Interviewer: The target is a DUF4892 domain-containing protein from Alphaproteobacteria: MLLLVLFGAAQAMAASPPRLLSDLDIPLMPGFVEEGDSRVVFDTPQGRIIEVRAMGQQNRQKTLDYYRLLLPSLGWRRIADKSADCGAFCLMARREAEILKLTVTEIKQPRHKTLIYFSVNPE

The starting design is a 67-residue minibinder: SSEEEARRILRILRKIMRIIRRVIAASGGSAAGARVWHLRVPLSRLSPESRRRVERALEEIRRLLAQ

Folding the sequences together gives this model.
């Protein structure tokens, strides 16, 4: 006697992640691109050093707010600035044994642009 | 400016040197536990003087990694 086997083919396509800073798994805010020839990556037994710069035209405060809201969802917990170096447009976060310092600055000349500095260091 | 970019690059390279030295000290004089996966340093926008300073720091990093 025939067994009726119903095949339901449901394709669940995972959406590709947005553009990421390679090595960090952090999306770039829309309107930003990684500055070419700016990345430093150095791998150590204690972790890694990553320095990356991105450029865009978004407002400095809006840019900082974007990452302030995004980073917890990626596993980065906000931490207090232990040094005097993290000013008004800066945040620090931890994930596992890595410390992220994110700084947002503006360049006014020759044209206005906003820079994001991503700095990851071992704890 | 060229000077500002050189200062940024040198700060990063000095941080790298400190990490390498800590690994060497912890490993009894060997850099075997440190490795470089990718190190890119933008030199084209530096003045000749600034470029030489950065190149000296890169040479020191290579020397430390040879231990």
């Amino acid at each position: 006697m025939l067994l009726l086997v119903l095949f339901g083919a449901a394709q669940a396509m995972a959406a590709s992640p947005p553009r990421l800073l390679s090595d960090l798994d952090i999306p770039l805010m829309p309107g930003f691109v990684e500055e070419g020839d700016s990345r430093v990556v150095f791998d150590t037994p204690q972790g890694r050093i990553i320095e990356v710069r991105a450029m865009g035209q978004q407002n400095r405060q809006k840019t900082l707010d974007y990452y302030r809201l995004l980073l917890p969802s990626l596993g980065w917990r906000r931490i207090a600035d232990k040094s005097a170096d993290c000013g008004a447009f800066c945040l620090m976060a931890r994930r596992e044994a890595e410390i992220l310092k994110l700084t947002v600055t503006e360049i006014k000349q020759p044209r206005h642009k906003t820079l994001i500095y991503f700095s990851v260091n071992p704890e | 400016s060229s000077e500002e970019e050189a200062r940024r690059i040198l700060r990063i390279l000095r941080k790298i040197m400190r990490i390498i030295r800590r690994v060497i000290a912890a490993s009894g004089g060997s850099a075997a536990g440190a490795r470089v996966w990718h190190l890119r340093v933008p030199l084209s926008r530096l003045s000749p003087e600034s470029r030489r300073r950065v190149e000296r720091a890169l040479e020191e990093i290579r020397r430390l990694l040879a231990q």

Where do the two meet?

Designer: Mainly along target residues D37 to P45, and at nearby I49, E51, R53 and N121. The binder's first helix lies across target V40, F42 and I49, while a short binder strand and its loops follow the target's backbone. Every structure here, and every gain, loss or lack of change, is estimated by computation rather than measured.

Interviewer: What happens with R35H and L39V together?

Designer: Binder R35, in a loop, makes a backbone hydrogen bond with target D43, and strand residue L39 grazes target V40 and V41. The mutant ranks lower than the start. It has no reliable pose, and neither mutation can be blamed alone.

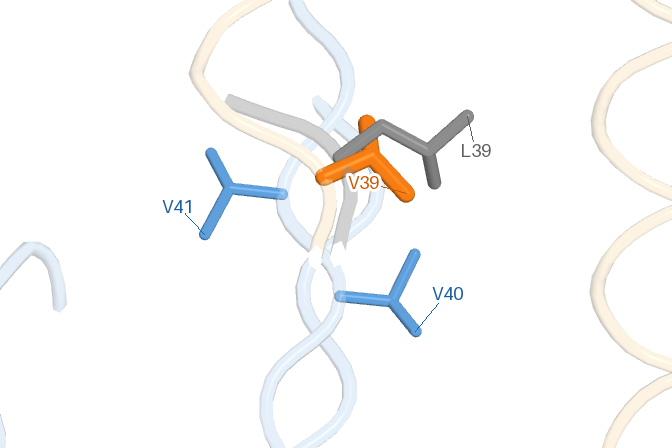
L39V beside target V40 and V41, with the old side chain gray, the new one orange and target residues blue. Here and below, any dashes link polar atoms that lie close in one sampled model; the discussion ignores those that don't recur across predictions.

Interviewer: And R40Y?

Designer: R40, on the binder's strand, rests against target D37. The mutation is predicted to be neutral, so the start stays. The pose shifts: Y40 meets target P17 and bonds backbone to backbone with V41, while binder L65 reaches target L6. These new contacts bring no net advantage.

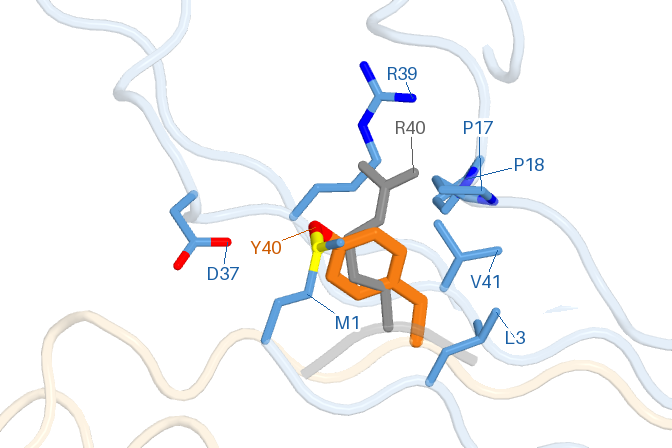
R40Y with target P17, D37, R39 and V41 among the residues drawn.

Interviewer: What about V36P with H38T?

Designer: Binder loop residue V36 sits against target F42, and strand residue H38 shares a backbone hydrogen bond with target V41. Predicted affinity rises, making this the best design so far. In a shifted pose, T38 pairs with the backbone of target D43, which P36 only brushes. Binder V23 gains contact with target Q46, and the backbone of binder S44 bonds to target D37. The strands may align better this way, though the credit belongs to the pair.

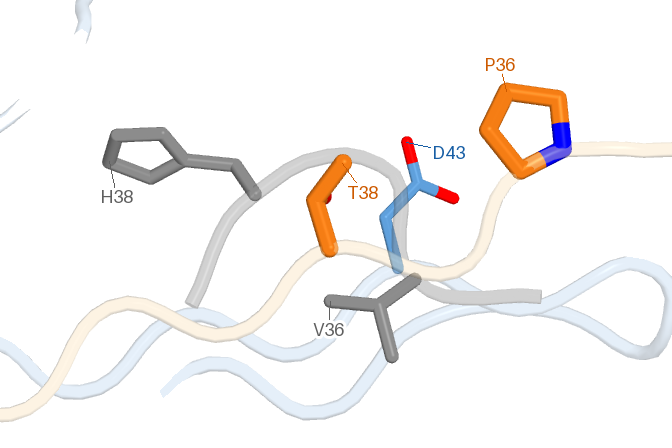
V36P and H38T beside target D43.

Interviewer: With those carried forward, what does P42L do?

Designer: P42, in the loop after the binder's strand, nestles against target D37, S38, R39 and V40. Predicted affinity falls sharply, and no dependable pose emerges. Proline's compact ring restricts the backbone, so it may hold a turn that the larger, more flexible leucine cannot.

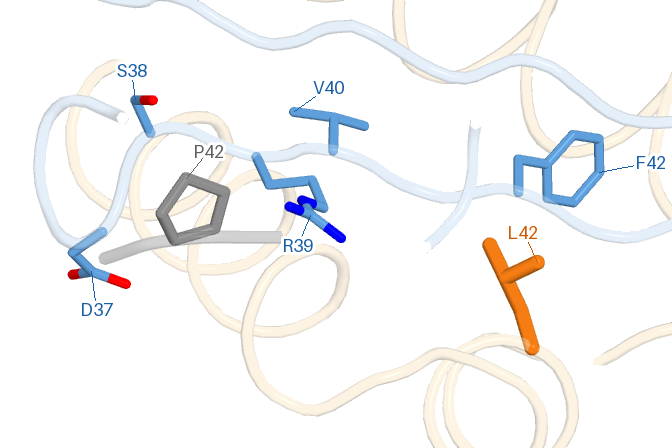
P42L with target D37, S38, R39 and V40.

Interviewer: How does L39I fare?

Designer: Binder L39 now lies against target F42. This mutant is expected to be a weaker binder. I39 still touches F42, so the contacts don't explain the loss, although branching closer to the backbone might fit less comfortably.

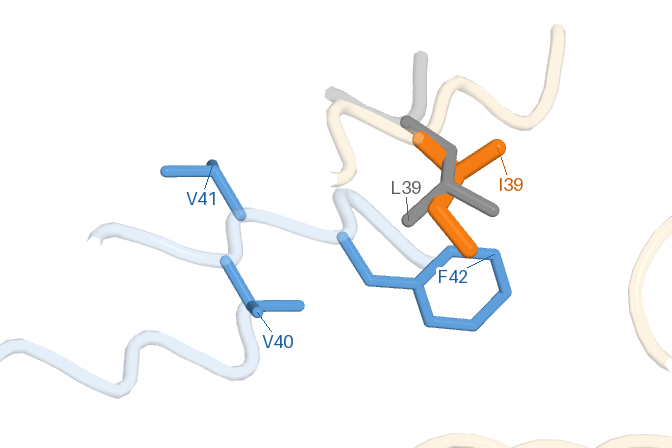
L39I beside target V40, V41 and F42.

Interviewer: And I12R, in the first helix?

Designer: Binder I12 presses against target V40 and E51. The mutation is predicted to be severely damaging, leaving no trustworthy pose. Arginine could in principle pair with E51, but putting a long, charged side chain where a hydrophobic one covers V40 probably costs much more.

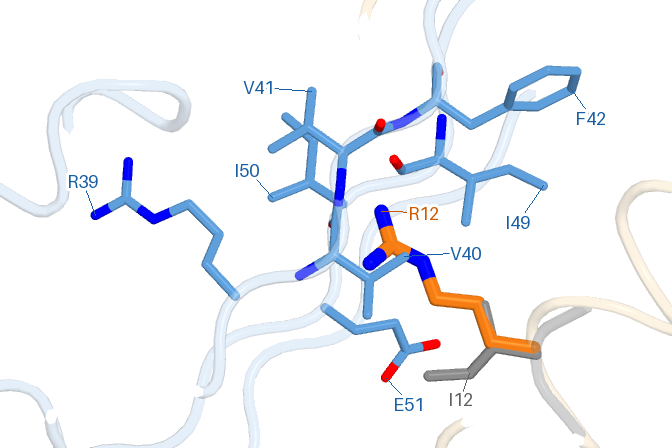
I12R among target residues including V40, F42, I49 and E51.

Interviewer: What about A34L?

Designer: A34 is a binder loop residue with no consistent target contact. Predicted affinity rises steeply, and this becomes the best design so far. L34 settles against target T44 and Q46. The backbone of binder G33 also bonds to Q46, and L65, in the binder's second helix, meets target F42. Binder V23 loses target Q46, and binder W37 loses target F42 and T44. Leucine probably covers surface that alanine is too short to reach.

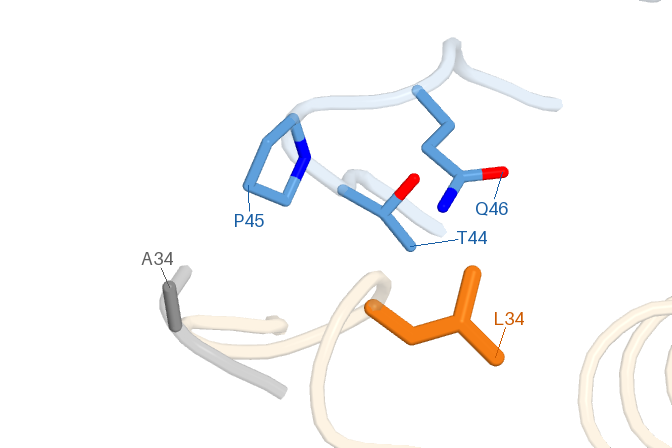
A34L beside target T44, P45 and Q46.

Interviewer: Keeping L34, what happens with V41D?

Designer: The binder's V41, just past its strand, only skims target R39 and V40. The mutant ranks far lower and cannot be placed with confidence. Despite the positive R39 nearby, aspartate may be costly to shield from water, or may disturb the binder's own packing. A residue with little target contact can still matter.

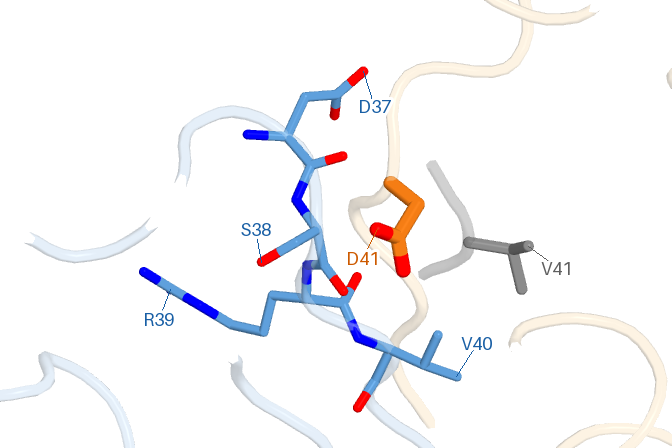
Binder V41D near target D37, S38, R39 and V40.

Interviewer: And R45G?

Designer: Binder loop residue R45 forms a salt bridge with target E35 and bonds to the backbone of G36, but also sits near the target's positive R53. The change is predicted to be tolerated, without gain, so R45 stays. Glycine holds no steady contact; perhaps the lost attraction and the relieved repulsion offset each other.

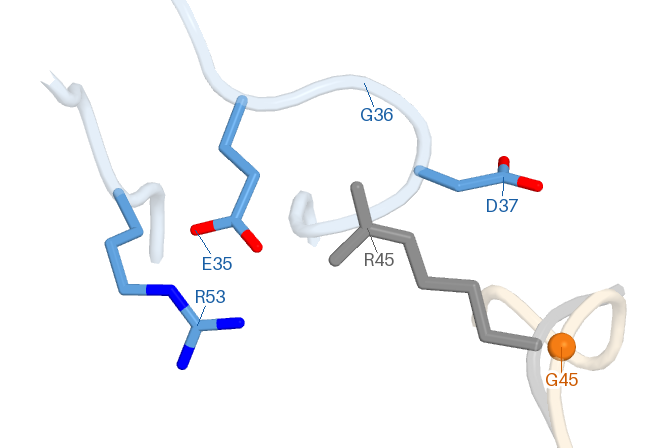
R45G with target E35, G36, D37 and R53.

Interviewer: What does R40K do?

Designer: Binder R40 now leans on target V41 and bonds to its backbone, with a salt bridge to target D23 and the like-charged R39 close by. The ranking hardly moves, and arginine remains. Lysine keeps just the backbone bond, which suggests that the side-chain interactions add little overall.

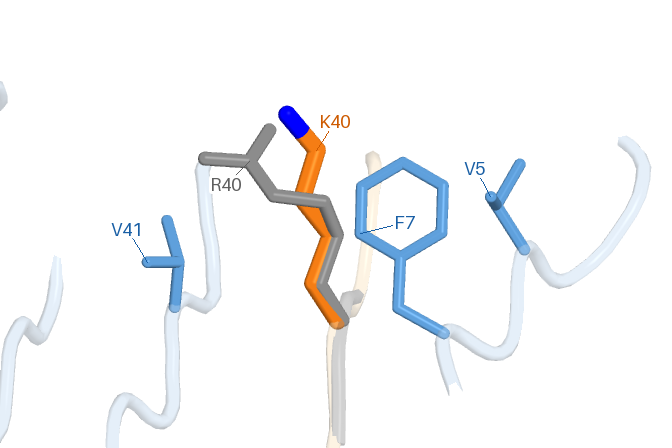
R40K with target V5, F7 and V41.

Interviewer: How about I19F?

Designer: I19, on the binder's first helix, touches target I49. The mutation is predicted to be beneficial and joins the best design so far. F19 reaches target F42, Q46, G47, I49 and P122, so the broad ring seems to fill a largely nonpolar hollow more fully. Elsewhere, binder K15 gains a hydrogen bond to target S119, binder I16 meets I49, and binder V23 regains Q46, while binder G33 loses its bond to Q46.

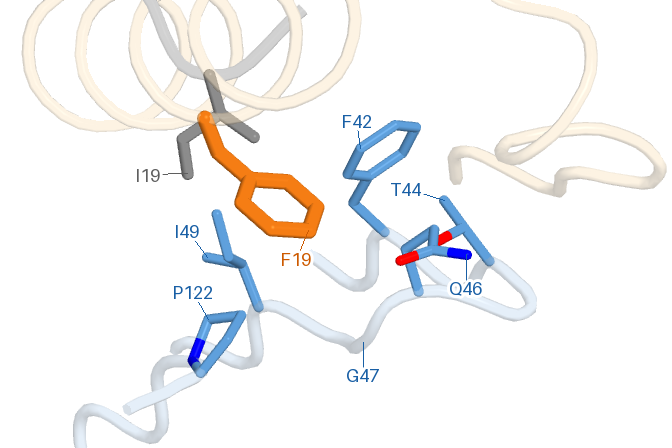
I19F among target F42, Q46, G47, I49 and P122.

Interviewer: What does R40K do with F19 in place?

Designer: Here binder R40 has only its backbone hydrogen bond to target V41. Predicted affinity is about the same, and the mutation is not kept. K40 makes the same bond, as expected of an interaction that uses no side-chain atoms.

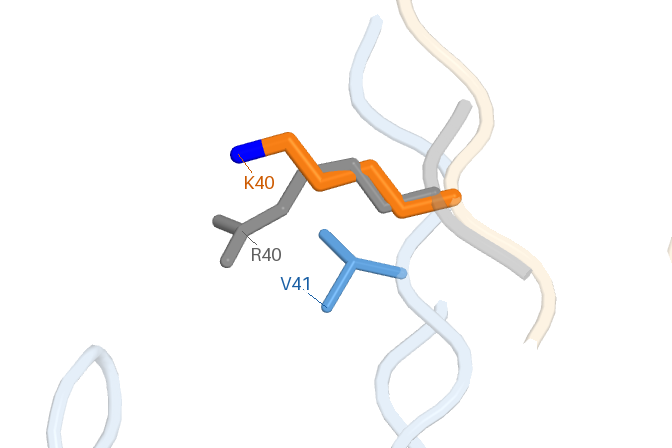
R40K beside target V41.

Interviewer: And R45N?

Designer: Binder R45 still pairs with target E35 and bonds to the backbone of G36. The mutant ranks level with the best design so far, which stands. Asparagine bonds to the backbone of target D37 instead. That could compensate, but the glycine result suggests that little is required here anyway.

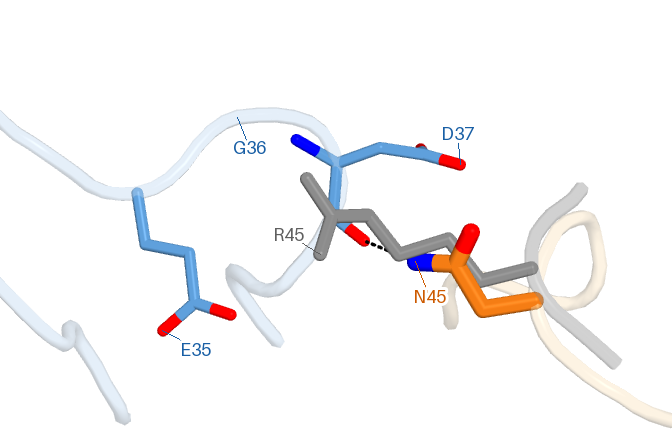
R45N near target E35, G36 and D37.

Interviewer: What about R35K together with P36T?

Designer: Both lie in the loop before the binder's strand, where R35 grazes target P45 and P36 lightly touches target D43, T44 and P45. The pair is predicted to be neutral and is left out. K35 has no lasting contact, and T36 keeps the same faint ones. Proline itself therefore seems dispensable at 36 in this design.

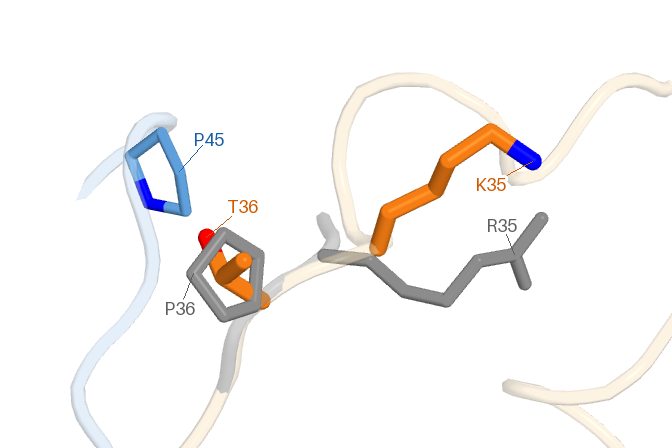
R35K and P36T near target P45.

Interviewer: How does R45G fare in the design carrying F19?

Designer: It removes the binder arginine's links to target E35 and G36. Predicted affinity again holds steady, and R45 is retained. G45 merely brushes target D37. With no close repulsion from target R53 to relieve this time, the simpler inference is that this salt bridge is worth little.

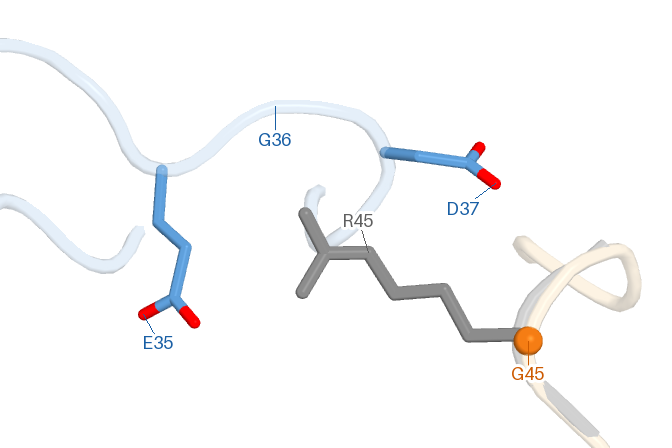
R45G beside target E35, G36 and D37.

Interviewer: And K15N?

Designer: K15, on the binder's first helix, lies against target I49 and N121, forms a salt bridge with E51, and hydrogen-bonds to S119 and N121. The mutant ranks about the same, so lysine stays. N15 keeps only the bond to N121. The contacts don't account for this, though polar groups must give up water to pair, which may leave little net benefit to lose.

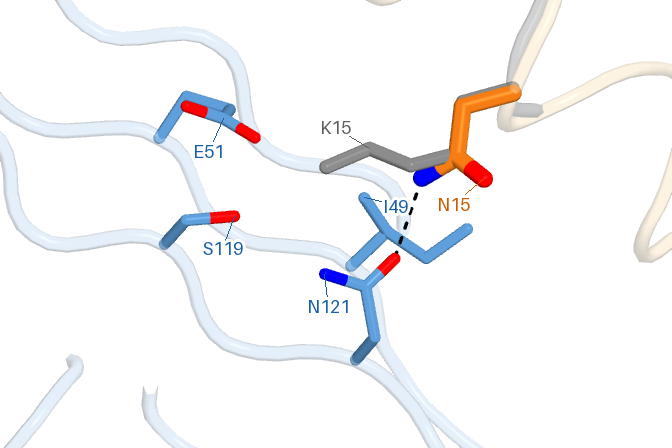
K15N with target I49, E51, S119 and N121.

Interviewer: What happens with P36Y and W37F?

Designer: In the binder's loop, P36 skims target D43, T44 and P45, while W37 rests on target F42. Together the mutations are predicted to be tolerated but no better, and neither is adopted. Y36 remains peripheral, and F37 touches target F42 and T44. A smaller aromatic ring may be enough at 37.

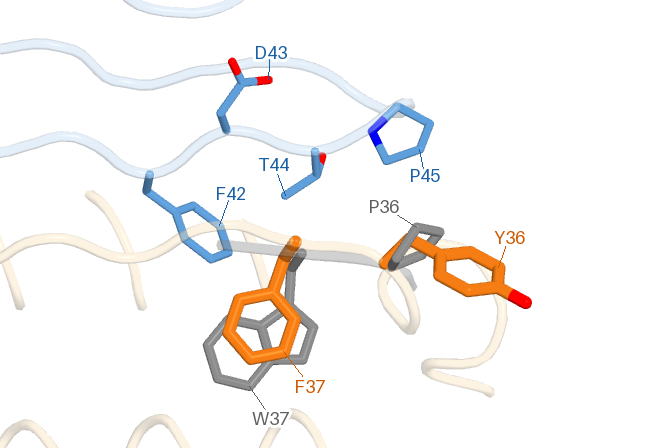
P36Y and W37F beside target F42, D43, T44 and P45.

Interviewer: And S44K?

Designer: Binder loop residue S44 hydrogen-bonds to target D37. Predicted affinity is essentially unchanged, so serine remains. K44 lies against D37 and bonds to it through the backbone, but forms no salt bridge, which may be why the added charge brings nothing.

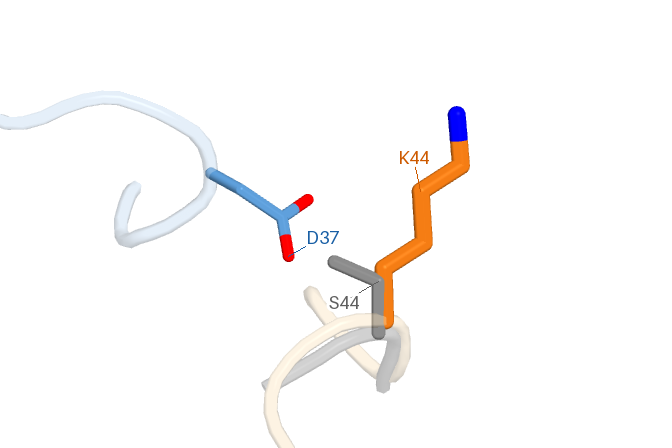
S44K beside target D37.

Interviewer: Which design comes out best overall?

Designer: The one carrying I19F, A34L, V36P and H38T: SSEEEARRILRILRKIMRFIRRVIAASGGSAAGLRPWTLRVPLSRLSPESRRRVERALEEIRRLLAQ

It is expected to be a far stronger binder than the start, and its interface is predicted with confidence.

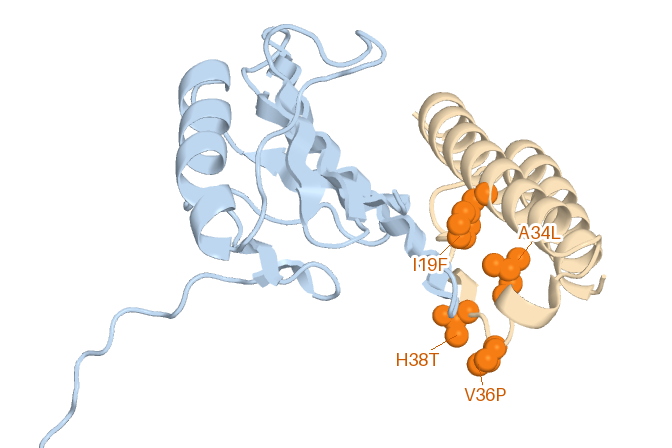
The whole final complex, with the target pale blue, the binder pale orange and side chains that differ from the start as orange spheres.

Interviewer: So what does this target want from a binder?

Designer: The predictions favor hydrophobic cover over target V40, F42 and I49. The binder's first helix supplies I12, I16, I20 and an aromatic ring at 19, while binder W37, L39 and L65 gather around F42. They also favor leucine at binder position 34, against target T44 and Q46. Alongside this, binder T38 and R40 pair with the backbone of target D43 and V41, and binder P42 fits against the target loop from D37 to R39.

The polar side chains at binder positions 15, 40, 44 and 45 look adaptable, as does the loop from 35 to 37 in the later paired changes. The predictions argue strongly against arginine at 12, aspartate at 41 and leucine at 42, and they disfavor isoleucine at 39 and the R35H and L39V pair. Overall, they favor well-fitted nonpolar side chains and backbone pairing over extra charge.